The target is a DUF2642 domain-containing protein from Saccharibacillus, possibly a single domain of it: MELEEQQVMKVQAHLQRIFTNGYFVVIRVHSSDELFVGQITELDLNGGKLTIGRWGELKQLEIEDISSTEVPGHEE

The starting design is an 85-residue minibinder: SEEDIERARRILREIKSLEREDTPASTERIKKILKRRSVILAFIKLMKLAAYVNDDEIEEYIYIFLDALEKFGALERFAEVVRQN

Folding the sequences together gives this model.
Amino acid sequence: MELEEQQVMKVQAHLQRIFTNGYFVVIRVHSSDELFVGQITELDLNGGKLTIGRWGELKQLEIEDISSTEVPGHEE
Amino acid sequence: SEEDIERARRILREIKSLEREDTPASTERIKKILKRRSVILAFIKLMKLAAYVNDDEIEEYIYIFLDALEKFGALERFAEVVRQN
Repeated sequence: MELEEQQVMKVQAHLQRIFTNGYFVVIRVHSSDELFVGQITELDLNGGKLTIGRWGELKQLEIEDISSTEVPGHEE
Repeated sequence: SEEDIERARRILREIKSLEREDTPASTERIKKILKRRSVILAFIKLMKLAAYVNDDEIEEYIYIFLDALEKFGALERFAEVVRQN
């Protein structure tokens, strides 16, 4: 398995855990260098998209555009 | 823990009081509170607790805090503390 594919699988597994557990997450994107903070309300790994939301404010992000994901209070 | 919830409640009550004053000085005070490491850590702890306790009050306090971070320009500071911890 190529290193790039291993890293993609790690990112997908990380996002899946965040979504499944309902963790709060801090997401930064490459395209705008913006921060989005909230919970993942939809995760479409096959379509390469996720939705992050906070109190009904929803934003769809391209997974390829994500530069970092940090879960407050969780080291992994 | 109940102590964590009480601390969050006190912080948010102070911020709400300052918002009602609605002066340049009270706005600067809110920004200082939101950027204080101890305040941010208190809410990180609350976010961690939320994963284990399905409690509407805890989620409400977290969302109020997040809205304040965005409104008063403290999101980058919050992200910095999260990255460090």

All structures and binding effects here are predicted by computer, and none is measured.

Three binder helices meet the target. On helix 3, I44, M47, K48 and A51 lie against the target's loop residues Y23, F24, P72 and G73. On helix 4, I62, Y63 and L66 surround the target's F24, while D67 and E70 form salt bridges with its R54. On helix 5, E76, F78, A79 and V82 cover the target's strand residues V26, R28 and L35.

Every mutation is in the binder. Each candidate is made from the best design so far, called the template, and compared with it.

Should we expect A51→P, E76→K and A79→L to leave binding intact, or change it?

Prediction: Change it, for the worse. K76 gives up the salt bridge to the target's R28 and puts a positive charge in its place. L79 extends from the target's L35 to its V26, R28 and E70, but the binder's V82 loses V26. P51 still meets the target's Y23, though proline can strain a helix. Any of the three could be responsible.

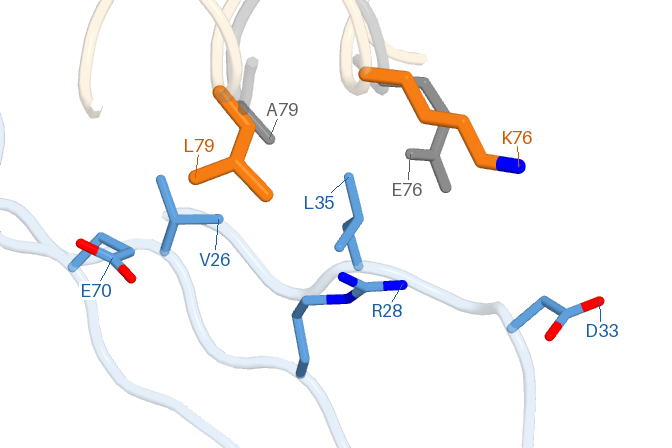
A79→L and E76→K beside the target's V26, R28, D33, L35 and E70, with old side chains gray, new ones orange and target residues blue. In every panel, a dashed line is a polar contact in that particular model; the discussion ignores those that don't recur across predictions.

Could I62→A give the binder a tighter hold on the target?

Prediction: No, the hold stays similar. Alanine still reaches the target's F24, and the binder's E59 and Y63 add contacts with the target's Q39. This helix 4 position apparently needs little bulk.

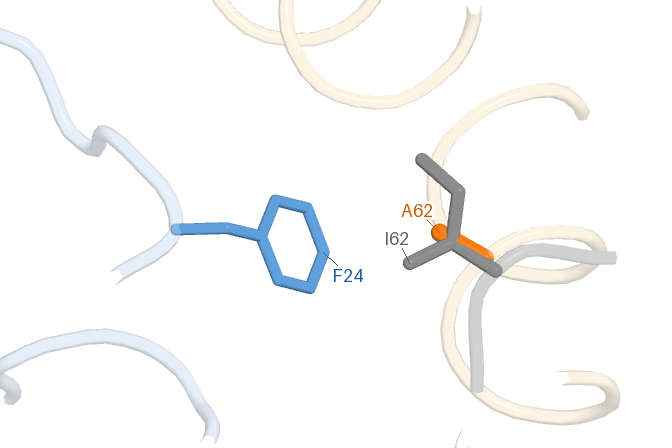
I62→A beside the target's F24.

Do I44→D, K48→L and V82→N undermine what the template already does well?

Prediction: Yes, they undermine it. L48 shifts from the target's G73 to H74. D44 and N82 both keep the target's P72, but N82 loses V26. Polar groups on these nonpolar surfaces are a plausible cost, though the effects cannot be separated here.

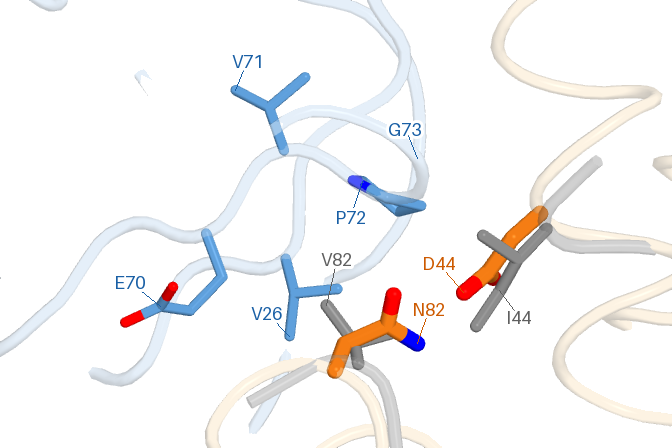
V82→N and I44→D beside the target's V26, E70, V71, P72 and G73.

Is I44→Y likely to be harmful to binding?

Prediction: Yes, likely very harmful. Tyrosine keeps the target's P72 and adds G73, including a hydrogen bond to its backbone, yet the binder's V82 comes away from the target's V26. The ring may be too large to let the neighboring helix settle.

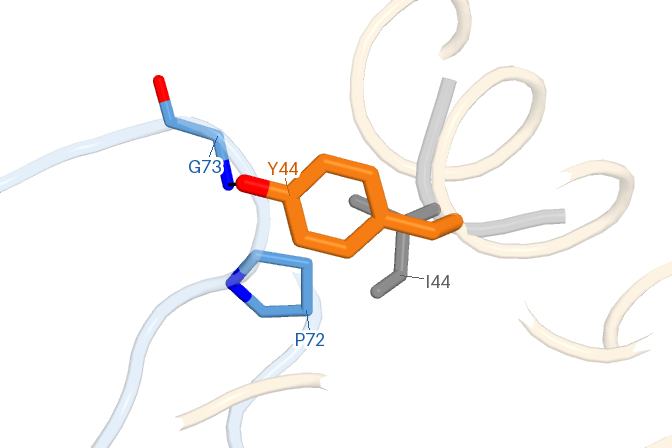
I44→Y beside the target's P72 and G73.

Is the candidate with I62→V, E76→K and V82→I better, worse or tied?

Prediction: Worse. V62 retains the target's F24, but K76 again forfeits the bridge to R28, and both I82 and the binder's F78 lose the target's V26. A new salt bridge from the binder's R83 to the target's E70 does not make up the difference. The helix 5 mutations are the likelier culprits.

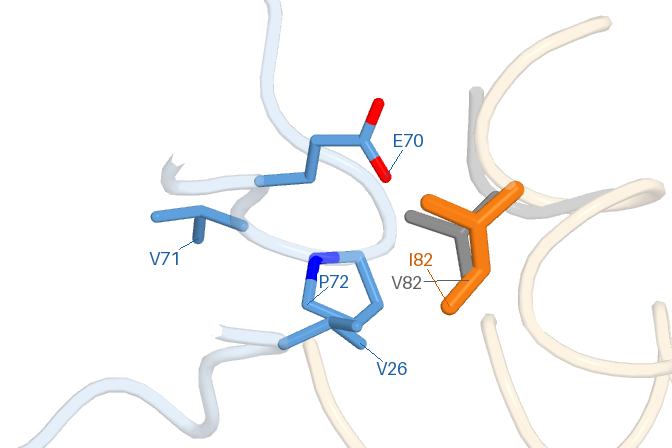
V82→I beside the target's V26, E70, V71 and P72.

If we introduce K48→A, L66→N and E70→R, should we expect the binder to improve?

Prediction: No, expect a steep decline. The candidate finds no reliable placement on the target, so only the old contacts offer clues. K48 touched the target's G73, L66 lay against its F24, V37 and R54, and the binder's E70 paired with R54. Making a greasy contact polar and setting arginine against arginine could both hurt.

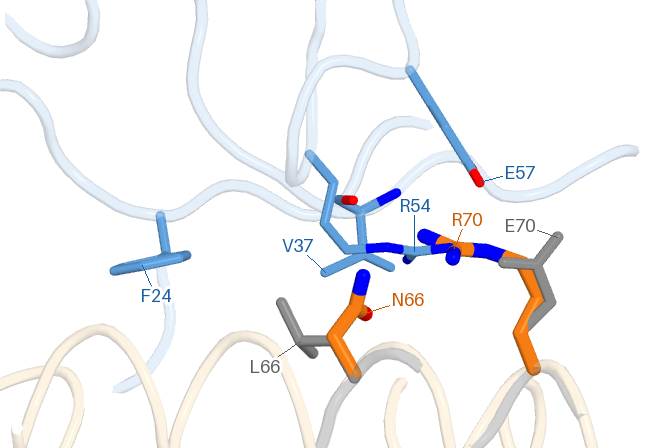
L66→N and E70→R, laid onto the earlier design's pose, beside the target's F24, V37, R54 and E57.

Should we expect V39→T, E59→K and Y61→D to preserve binding, or alter it?

Prediction: Preserve it. Positions 39 on helix 3 and 61 on helix 4 have no lasting target contact before or after, and position 59 loses only a faint brush with the target's Q39. That probably explains why such different chemistry is tolerated.

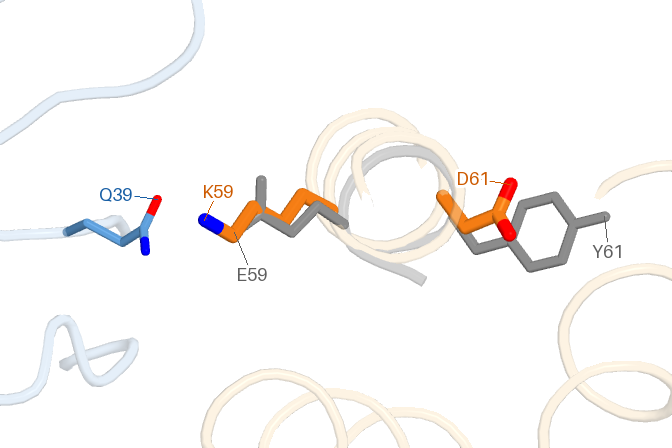
E59→K and Y61→D with the target's Q39.

Could Y63→H, F78→A and V82→I tighten the binder's hold?

Prediction: No, a much looser hold, with no dependable bound arrangement. Y63 had touched the target's F24, R54 and W55 and hydrogen-bonded to Q39, while F78 and V82 covered its V26. Shrinking two aromatic side chains together may remove too much packing, but no single mutation can be blamed.

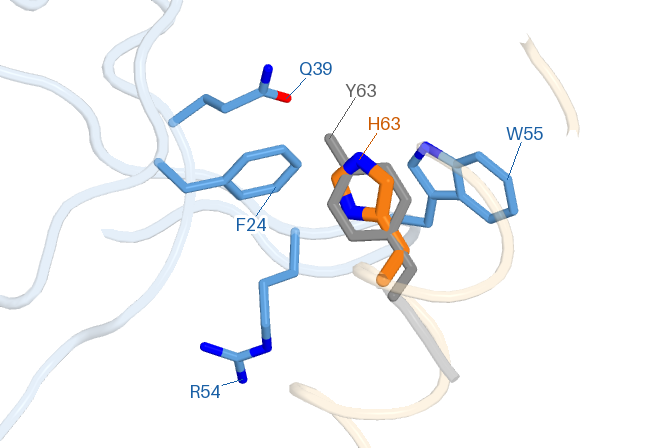
Y63→H beside the target's F24, Q39, R54 and W55.

Does M47→L undercut the template's fit to the target?

Prediction: Yes, severely. Leucine touches the same target residues, F24 and P72, and the binder's F78 gains the target's V37. On helix 4, however, Y63 loses its hydrogen bond to the target's Q39 and I64 leaves its W55. Flexible, unbranched methionine may fit where branched leucine displaces its neighbors, although the contacts hardly explain so large a drop.

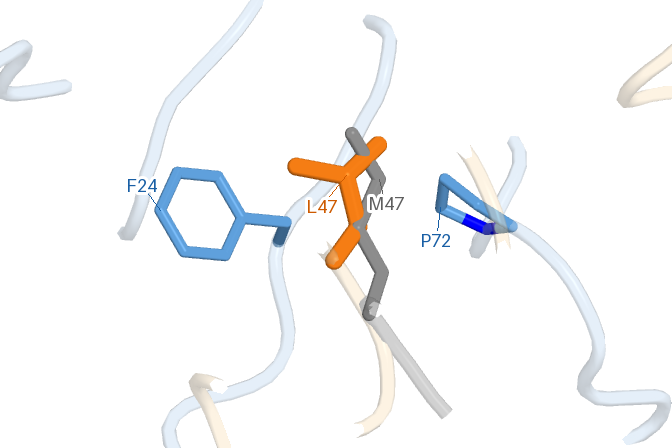
M47→L beside the target's F24 and P72.

Is L66→I likely to harm binding?

Prediction: No, likely beneficial. Isoleucine keeps the target's F24 and V37 and releases R54. Around it, the binder's A50 reaches F24, its L75 reaches L35, and its Y63 hydrogen-bonds to the backbone of the target's G53. Branching nearer the backbone seems to let all three helices sit more snugly. This candidate becomes the template.

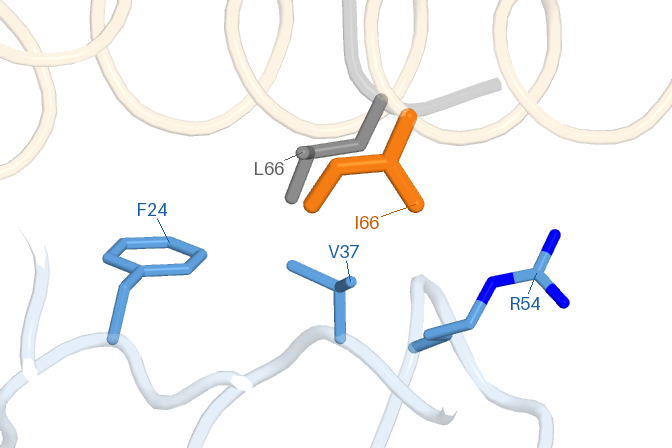
L66→I beside the target's F24, V37 and R54.

How would you tag the V82→Y candidate: better, worse or tie?

Prediction: Worse, by a wide margin. In the new template, valine touches the target's V26, E70 and P72. Tyrosine keeps these, adds V71 and hydrogen-bonds to the backbone of F24. But the binder's A50 loses F24 and its A79 loses L35, suggesting that the ring props the interface open.

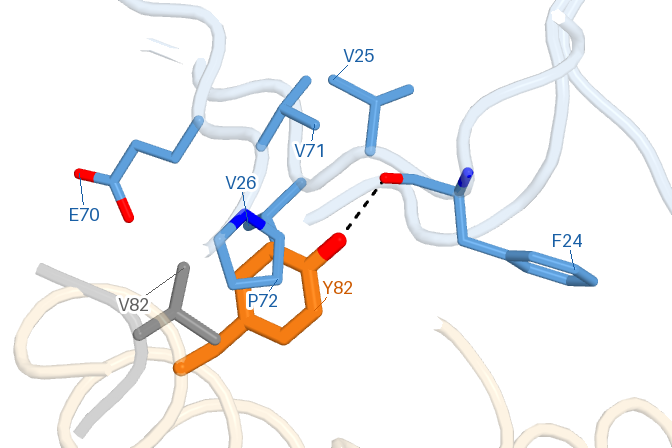
V82→Y beside the target's F24, V25, V26, E70, V71 and P72.

If we introduce A51→S, should we expect an improvement?

Prediction: No, expect no meaningful change. Serine rests against the target's Y23 as alanine does. This spot on helix 3 appears to have room for a hydroxyl without rewarding it.

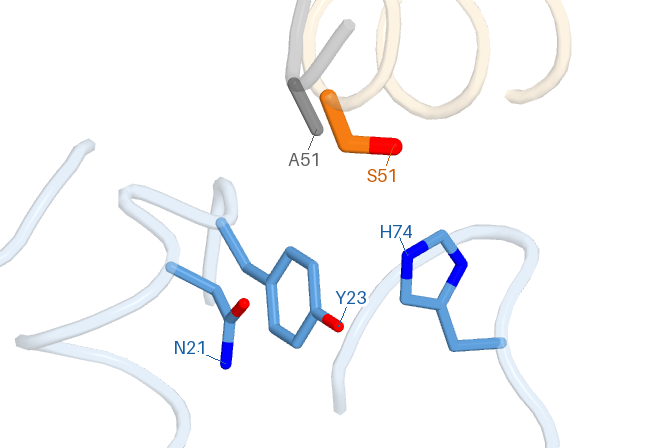
A51→S with the target's N21, Y23 and H74.

Should we expect K48→D to leave binding as it is, or shift it?

Prediction: Shift it, for the worse. Lysine reaches the target's G73 and H74, whereas aspartate reaches only G73, and the binder's Y63 loses its bond to the target's G53. The target's chain ends in two glutamates just after H74, so a negative charge may be unwelcome here.

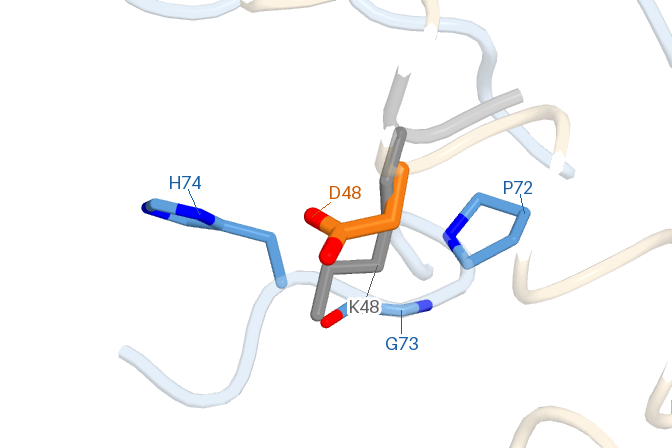
K48→D beside the target's P72, G73 and H74.

Could I62→T strengthen the binder's grip?

Prediction: No, the grip stays similar. Threonine maintains contact with the target's F24, and the binder's Y63 adds packing against the target's Q39. As with alanine, the position seems forgiving, even of some polarity.

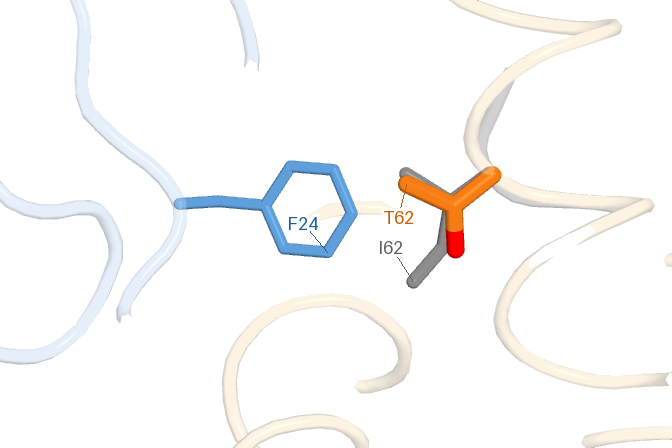
I62→T beside the target's F24.

Does V82→N, by itself, undermine the template?

Prediction: Yes, it undermines it. Asparagine keeps the target's P72 but loses V26 and E70, and the binder's A79 slips off the target's L35. Together with the tyrosine result, this suggests a site suited to a small nonpolar side chain.

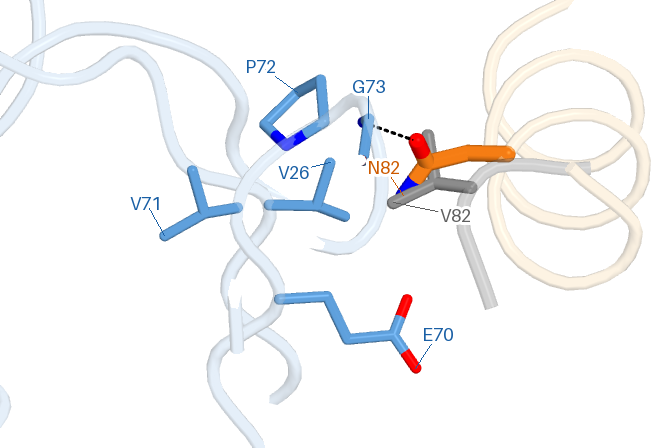
V82→N beside the target's V26, E70, V71, P72 and G73.

Are K48→A, E59→K and Y63→W likely to be harmful to binding?

Prediction: No, likely beneficial. W63 keeps the target's F24, G53 and R54 and adds G38, while giving up W55 and the hydrogen bonds to Q39 and G53. A48 only grazes the target's P72 and G73, and K59 only grazes Q39. A broad ring lying over glycines, which leave their backbone exposed, could explain the gain, but tryptophan is never tested alone. The result also suggests that aspartate's trouble at 48 was more than short reach. All three mutations enter the template.

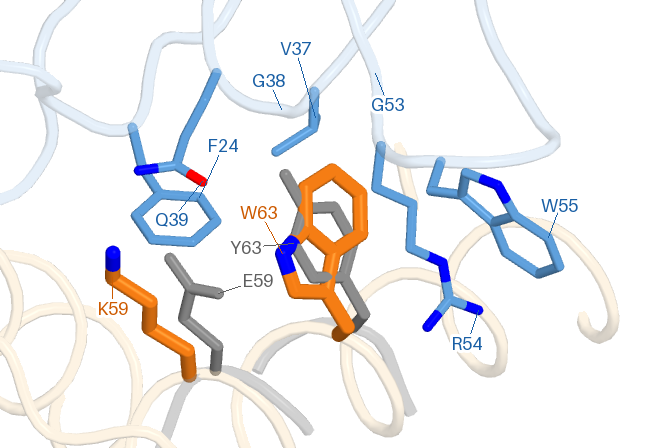
Y63→W and E59→K with the target's F24, V37, G38, Q39, G53, R54 and W55.

Is the candidate with S38→E, Y61→L and D67→G better, worse or tied?

Prediction: Tied. Positions 38 and 61 stay clear of the target. G67 loses the salt bridge to the target's R54 but also escapes the like charge of its E57, and the two effects may cancel. The binder's W63 gains contact with the target's Q39. The template is unchanged.

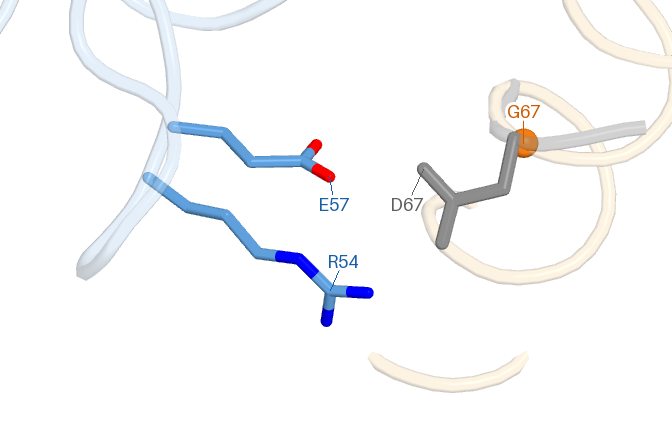
D67→G beside the target's R54 and E57.

The best design carries K48→A, E59→K, Y63→W and L66→I. It has a confidently modelled interface and is predicted to bind far better than the start.

Its sequence is: SEEDIERARRILREIKSLEREDTPASTERIKKILKRRSVILAFIKLMALAAYVNDDEIKEYIWIFIDALEKFGALERFAEVVRQN

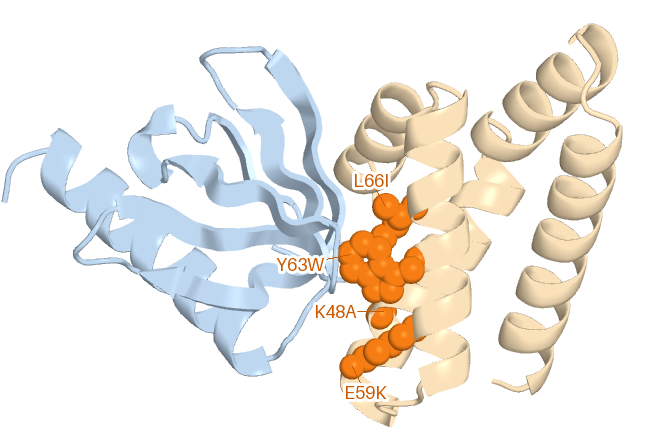
The final complex, with the target pale blue, the binder pale orange and the side chains that differ from the start shown as orange spheres.

For this target, the predictions favor closely fitted nonpolar packing around its F24, V26, V37 and P72. On the binder, that means methionine at 47, isoleucine at 66, valine at 82 and isoleucine at 44. A large aromatic at 63 and phenylalanine at 78 also look useful, as does glutamate at 76 opposite the target's R28, though that evidence comes from combined mutations. Position 62 accepts smaller side chains, 51 accepts serine, and the salt bridge from 67 appears dispensable.

The predictions disfavor tyrosine at 44 or 82, even when it adds a hydrogen bond, along with leucine at 47, asparagine at 82 and aspartate at 48. Less certainly, they argue against a polar residue at 66 and positive charges at binder positions 70 and 76, which face target arginines. Above all, they favor side chains that fill their own space while letting the rest of the binder stay seated.